# Editing a minibinder against 2-C-methyl-D-erythritol 2,4-cyclodiphosphate synthase

The target is 2-C-methyl-D-erythritol 2,4-cyclodiphosphate synthase from a Marinimicrobia bacterium.

Target sequence: MIKSGIGYDVHSLAEGEELIIGGVKINSPWGSVGHSDGDVLLHAIVDALLGAAKLGDIGMHFTSSDERWKGKESIYFLDHAALLVREQGFEIDYVDSTVILEEPKLADIIPEMVYKVSYTLQIDEAAVSIKATTTDKMGFIGRGEGVGAMAIATISK

Starting binder sequence: DRKEERIEILFDMLEINLKLRFFFHREKKEAEKDPDATEEELEFYEKMIKILMDAAAGLYALIDKVADAA

Backbone model:
């Protein structure tokens, strides 16, 4: 049985906040606003995994009002989501994703993101694809006001 | 209160656990490229990663149990 899930997340950008994407801190004067570290890519991947396993969404499992998860890095959300999926008897087969960000350029950083995501999920680096794009200066992402990510996850049992 | 303190300690253990998993995985990848590395060395790294993964699963279960306690 093969299942797929999708995930989508956006965060506002603000001066002086840290920008963390795919578990990697990125040198930027602007970073993500949120209750967690604002890692839009990890959030999208978590949603994709949970959706594929029909376990709901990130907000159901890692609620900001839940003291156990308050202030925790999103890498722990990813680690725990992988456990929940595997506890349902699934294997995690593939993750594909896209980060939508006007600046900075992410191309040189993507390999480290792939490393962190694949090792956290305990799957081959070849099973993790991370891409980046802009909106050609259109809309809130193009104006530098936000960052987005989307992901698809494929699981099997 | 004590519930919050217990949860924070368990996450501190998870932080160390995750750092160790990344460390041993990196060491394993380097050893795979090293012609002088032994099979015993590679098996040690694999075993350590497995132990740490099992420990992490237990830590998440404990966090849930502590959070759900009356």
């Amino acid at each position: 049985m093969i299942k797929s899930g999708i995930g989508y997340d956006v965060h506002s950008l603000a001066e002086g906040e840290e920008l963390i994407i795919g578990g990697v801190k990125i040198n930027s004067p602007w970073g993500s606003v949120g209750h967690s570290d604002g890692d839009v890519l990890l959030h999208a991947i978590v949603d994709a995994l949970l959706g594929a396993a029909k376990l709901g969404d990130i907000g159901m499992h890692f609620t900001s009002s839940d003291e156990r998860w308050k202030g925790k890095e999103s890498i722990y959300f990813l680690d725990h989501a992988a456990l929940l999926v595997r506890e349902q008897g699934f294997e995690i087969d593939y993750v594909d994703s896209t980060v939508i960000l006007e600046e900075p350029k992410l191309a040189d950083i993507i390999p480290e993101m792939v490393y962190k995501v694949s090792y956290t999920l305990q799957i081959d680096e070849a099973a993790v694809s991370i891409k980046a794009t802009t909106t050609d200066k259109m809309g809130f992402i193009g104006r530098g006001e936000g960052v987005g990510a989307m992901a698809i996850a494929t699981i099997s049992k | 209160d004590r519930k919050e303190e217990r949860i924070e300690i368990l996450f501190d253990m998870l932080e160390i656990n995750l750092k160790l998993r990344f460390f041993f995985h990196r060491e394993k990848k380097e050893a795979e490229k090293d012609p002088d590395a032994t099979e015993e060395e590679l098996e040690f790294y694999e075993k350590m990663i497995k132990i740490l993964m099992d420990a992490a699963a237990g830590l998440y279960a404990l966090i849930d149990k502590v959070a759900d306690a009356a």

All structures and outcomes here are computed predictions rather than measurements, and real binding may differ.

## 1. R to K at position 21

How does R to K at position 21, in the binder's first helix, alter recognition of the target? Predicted recognition improves greatly.

Lysine keeps the salt bridge to target D79 and adds a backbone hydrogen bond with target Q122. Binder L14, F22 and H25 gain contacts with target Y76, T120 and Q122, respectively, while binder F11 leaves target R68 and binder A57 leaves target L83. The shorter positive side chain may let the helix settle more snugly. This mutant becomes the parent sequence, on which further edits are made.

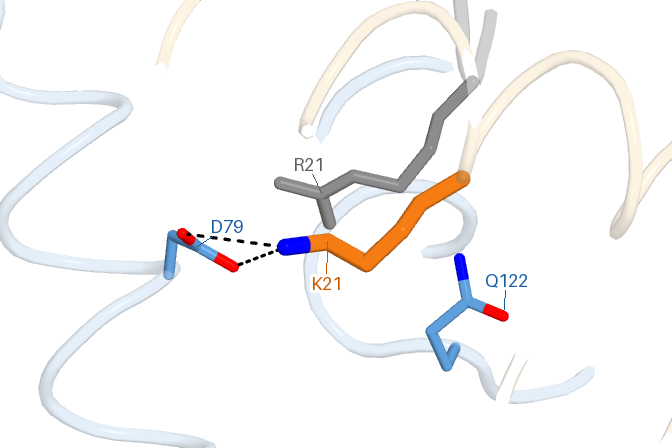
R to K at position 21, with the old side chain gray, the new one orange, and target D79 and Q122 blue. Only one of the repeated predictions is pictured each time, with dashes for its possible hydrogen bonds; the text counts only contacts that most of the models share.

## 2. M to Y at position 53

Is the mutant with M to Y at position 53 a stronger or weaker binder than the parent sequence? Much weaker, by prediction.

In the second helix, methionine lies against target L83, R86 and Q122. With tyrosine, the binder cannot be placed reliably, perhaps because a rigid ring fits poorly where a flexible chain sat. The edit is dropped.

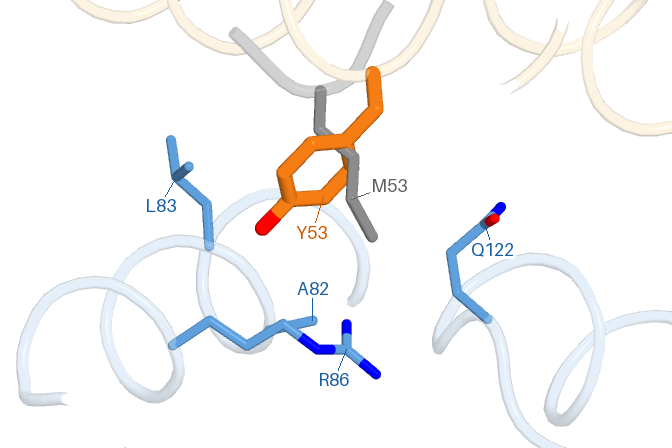
M to Y at position 53, with target A82, L83, R86 and Q122.

## 3. Y to H at position 60

Does Y to H at position 60 do anything to binding? Yes, it sharply weakens predicted binding.

This second-helix tyrosine nestles among target W69, D79, H80 and L83, hydrogen bonding to D79 and the backbone of target Y76. Histidine leaves the binding arrangement uncertain; its smaller ring probably cannot span the same partners. Tyrosine stays.

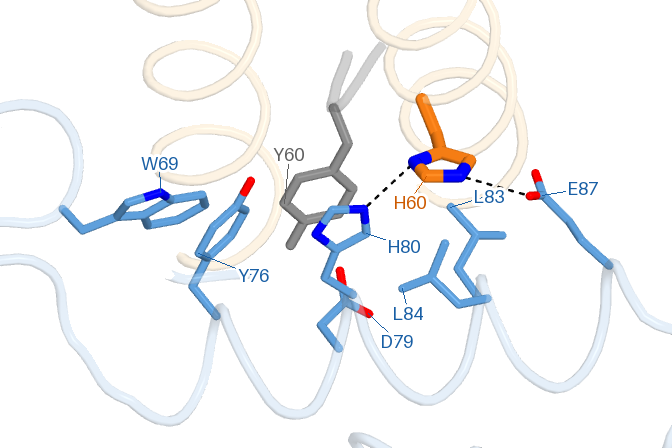
Y to H at position 60, with target residues including W69, Y76, D79, H80 and L83.

## 4. F to P at position 11

Is F to P at position 11 harmful or helpful to the complex? It is predicted to be very harmful.

Phenylalanine in the first helix rests against target W69, K72 and Y76. The mutant has no dependable placement on the target. Proline both removes the aromatic surface and tends to disrupt helices, so either effect could be responsible. Phenylalanine is retained.

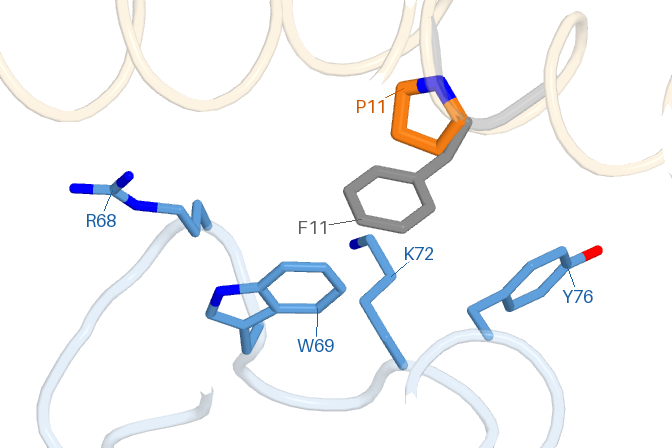
F to P at position 11, overlaid on the parent's pose, with target R68, W69, K72 and Y76.

## 5. Y to L at position 60

Does Y to L at position 60 strengthen or weaken the complex? It greatly weakens the modelled complex.

Leucine is hydrophobic and suits helices, but its side chain cannot reproduce tyrosine's hydrogen bonds to target D79 and Y76. No convincing bound arrangement emerges, suggesting that hydrophobicity alone is insufficient here. The parent sequence stands.

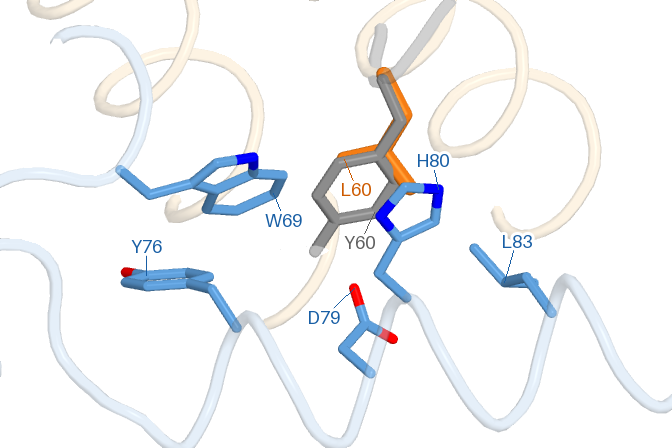
Y to L at position 60, overlaid on the parent's pose, with target W69, Y76, D79, H80 and L83.

## 6. E to Q at position 15

What happens to binding with E to Q at position 15? Predicted binding falls steeply.

The edit removes a negative charge from the first helix, yet both side chains only graze target Y76. Elsewhere, binder R26 loses contact with target Y119. These small changes do not readily explain so large a drop. Glutamate stays.

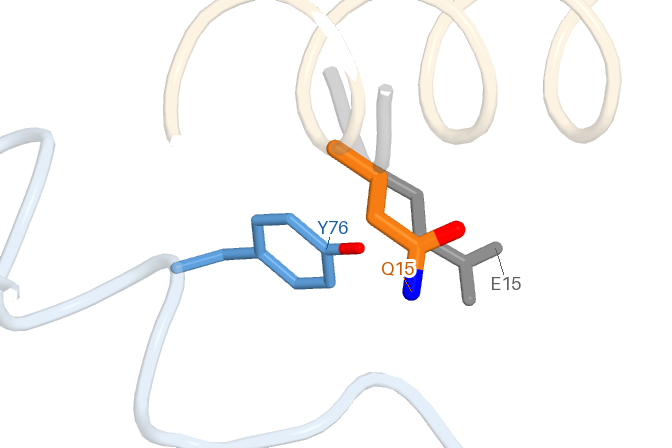
E to Q at position 15, with target Y76.

## 7. M to R at position 53

How does M to R at position 53 change the way the binder recognises the target? Recognition is predicted to improve.

Arginine preserves methionine's contacts with target L83 and R86 and forms a hydrogen bond to target Q122. Binder K21 now leans on that glutamine instead of hydrogen bonding with it. The new bond may outweigh the cost of placing a positive charge near target R86. The edit joins the parent sequence.

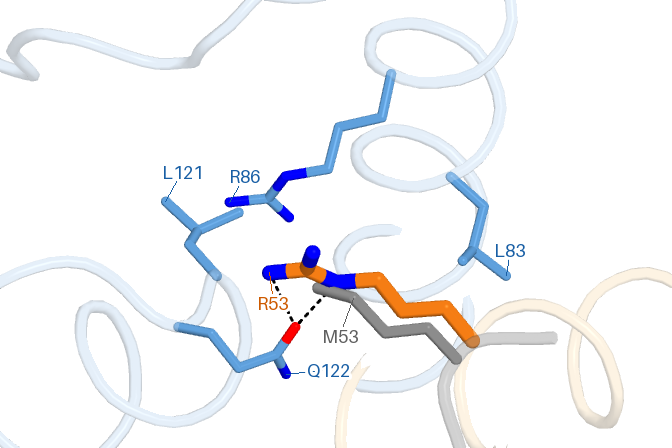
M to R at position 53, with target L83, R86, L121 and Q122.

## 8. Y to W at position 60

Does Y to W at position 60 make a stronger or weaker binder than the parent sequence? The prediction is a weaker one.

Tryptophan meets target F62, W69, Y76 and H80, but gives up tyrosine's hydrogen bonds and its contacts with target D79 and L83. Binder E15 and L18 gain contact with target Y76, while binder I63 leaves target R68. A large ring seems to replace only part of what tyrosine supplies, and the edit is discarded.

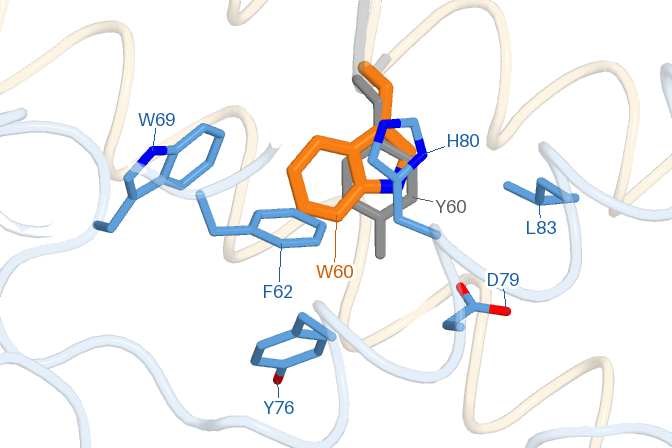
Y to W at position 60, with target F62, W69, Y76, D79, H80 and L83.

## 9. R to I at position 6

Does R to I at position 6 affect binding at all? Yes, it strengthens predicted binding.

Neither side chain makes lasting contact with the target, so the effect is presumably indirect. Further along the first helix, binder L18 moves from target I75 to Y119, binder K19 gains a backbone hydrogen bond with target Y119, and binder H25 bonds to the backbone of target Q122. Binder F22 loses target K116 and T120. The edit is carried forward.

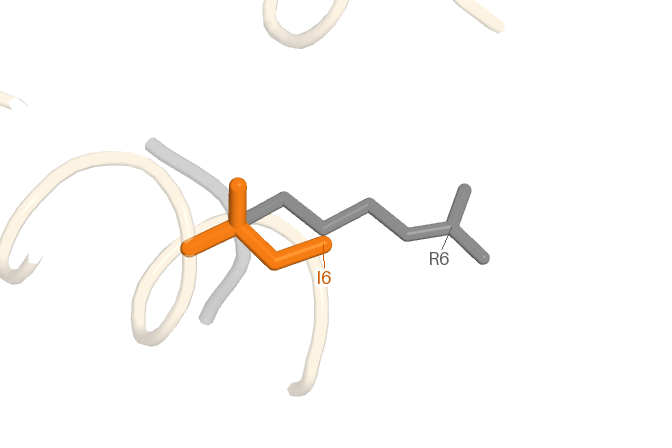
R to I at position 6, with no target residue near enough to draw.

## 10. H to F at position 25

Does H to F at position 25 help or harm the complex? Neither; the predicted effect is roughly neutral.

This first-helix histidine touches target Q122 and I123 and hydrogen bonds to target D124 and the Q122 backbone. Phenylalanine loses the bonds but keeps the packing and reaches target Y119, which may compensate as neighbouring contacts rearrange. The parent sequence keeps histidine.

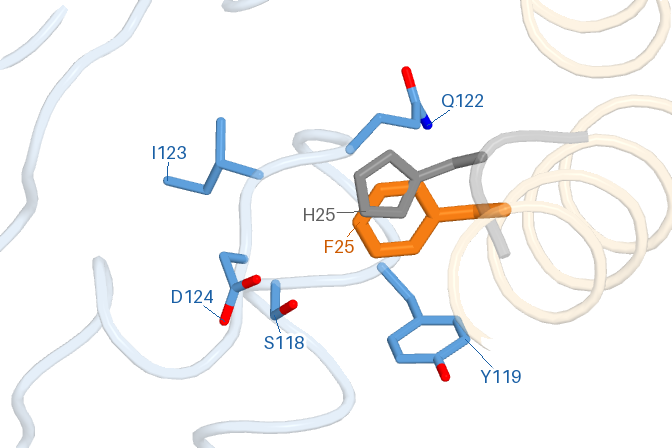
H to F at position 25, with target S118, Y119, Q122, I123 and D124.

## 11. R to F at position 53

Is the complex strengthened or weakened by R to F at position 53? It is predicted to be much weaker.

Phenylalanine still lies against target L83 and R86 but cannot hydrogen bond to target Q122. Binder H25 also loses its bonds to target Q122 and D124. These polar links apparently matter more than relieving charge repulsion. Arginine remains.

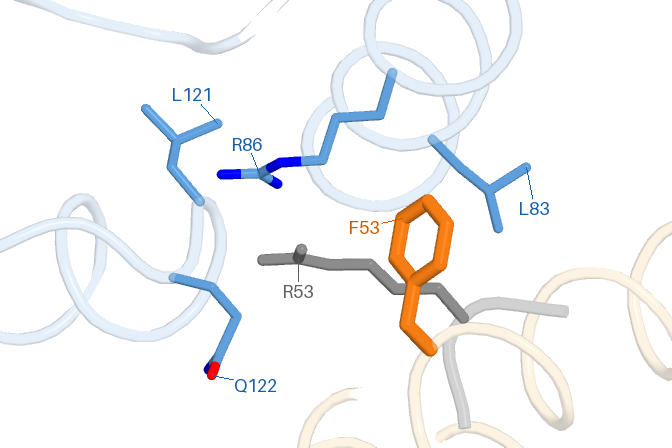
R to F at position 53, with target L83, R86, L121 and Q122.

## 12. A to T at position 57

What becomes of binding after A to T at position 57? Predicted binding stays about level.

Alanine in the second helix only brushes target L83 and E87, whereas threonine hydrogen bonds to E87. Binder E4 also comes near the similarly charged target E67, which might offset any benefit. The edit is not kept.

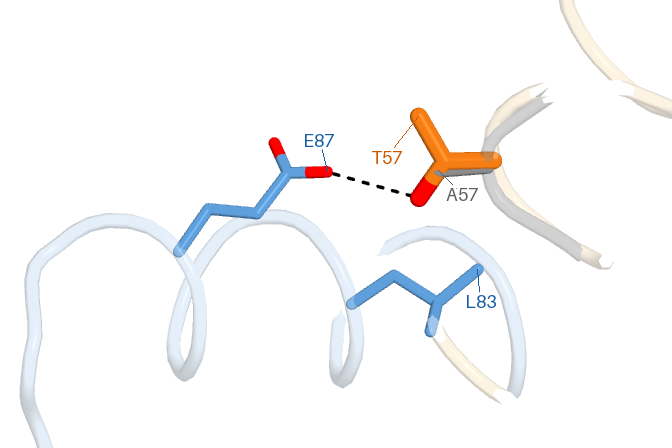
A to T at position 57, with target L83 and E87.

## 13. D to E at position 64

How does D to E at position 64 affect recognition? Modelled recognition is essentially unchanged.

Aspartate, late in the second helix, forms a salt bridge with target R68. The longer glutamate simply rests against that arginine, and binder D68 loses its own bridge to it. Such charge pairs may contribute little here. Aspartate stays.

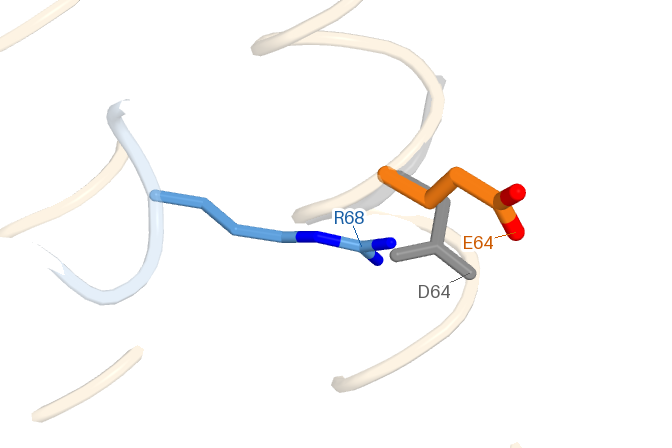
D to E at position 64, with target R68.

## 14. R to N at position 53

Is the mutant with R to N at position 53 stronger or weaker than the parent sequence? Its predicted binding is about on par.

Asparagine keeps the contact with target L83 and the hydrogen bond to target Q122, losing both the packing and the charge conflict with target R86. Some first-helix contacts shift too. Length and positive charge seem dispensable when that bond survives. The parent sequence is unchanged.

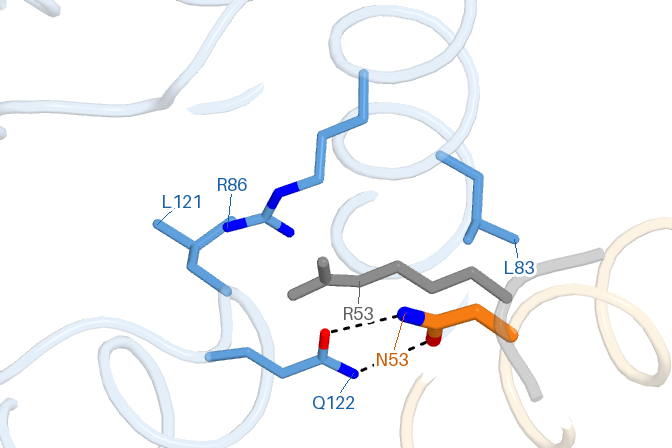
R to N at position 53, with target L83, R86, L121 and Q122.

## 15. D to A at position 68

Does D to A at position 68 make any difference to binding? Not really, according to the prediction.

Near the end of the second helix, alanine gives up the salt bridge to target R68 and finds no regular partner. Water may compete well for this charge pair, making it cheap to lose. The edit is not carried forward.

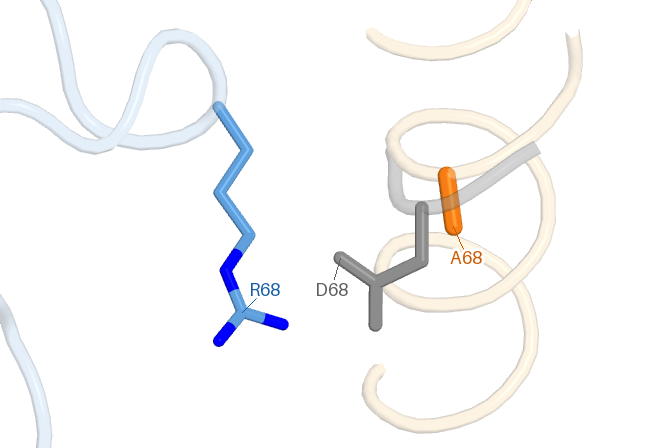
D to A at binder position 68, with target R68.

## 16. R to Q at position 53

Is R to Q at position 53 helpful or harmful to the complex? The computed effect is very harmful.

Glutamine retains contact with target L83 but loses target R86 and the hydrogen bond to target Q122. The backbone bond between binder K19 and target Y119 also disappears. Since asparagine carries the same amide, the group's placement probably matters more than its mere presence. Arginine is retained.

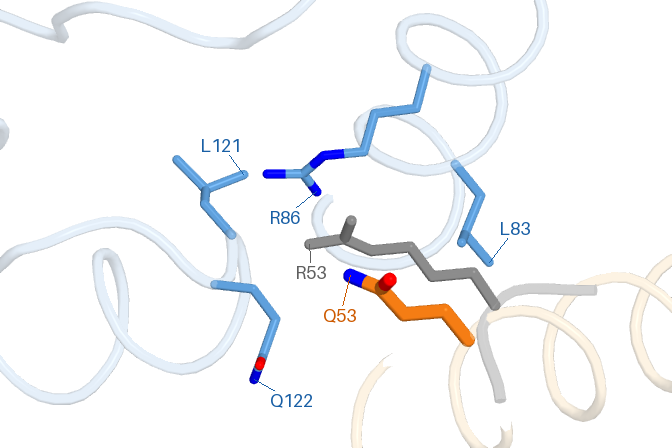
R to Q at position 53, with target L83, R86, L121 and Q122.

## 17. E to H at position 8

Does E to H at position 8 strengthen or weaken the complex? It is expected to do neither.

This first-helix glutamate only skims target K72, despite their opposite charges, and histidine makes no consistent contact. There seems to be little to lose, and the parent sequence stands.

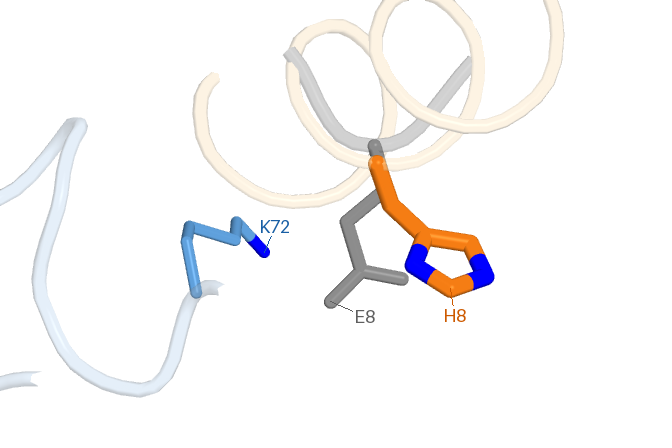
E to H at position 8, with target K72.

## What the predictions favor

The best design combines R to I at position 6, R to K at position 21 and M to R at position 53. It is predicted to bind far better than the start, with a confidently modelled interface.

Final sequence: DRKEEIIEILFDMLEINLKLKFFFHREKKEAEKDPDATEEELEFYEKMIKILRDAAAGLYALIDKVADAA

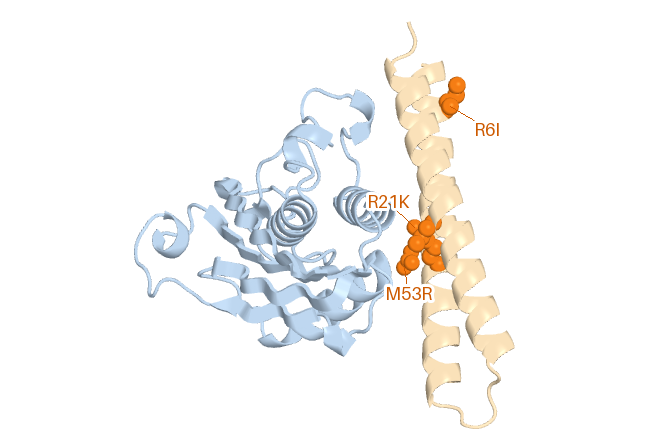
The final complex, with the target pale blue, the binder pale orange and side chains that differ from the start as orange spheres.

On the binder's first helix, the predictions favor phenylalanine at 11 against target W69, K72 and Y76, and lysine over arginine at 21 beside target D79. Hydrophobic binder residues L14, L18 and F22 cover target Y76, Y115, Y119 and T120, though none is tested by an edit. Position 25 accepts histidine or phenylalanine. Isoleucine at 6 and glutamate at 15 are preferred for reasons their own contacts do not reveal.

On the second helix, the predictions favor tyrosine at 60, which combines aromatic packing with hydrogen bonds to target D79 and Y76. Position 53 does best with a side chain that touches target L83 while hydrogen bonding to target Q122, as arginine and asparagine do. The salt bridges to target R68 appear less important, and the edits at binder positions 8 and 57 change little.

The choices to avoid, by these predictions, are proline at 11, glutamine at 15, tyrosine, phenylalanine or glutamine at 53, and histidine, leucine or tryptophan at 60.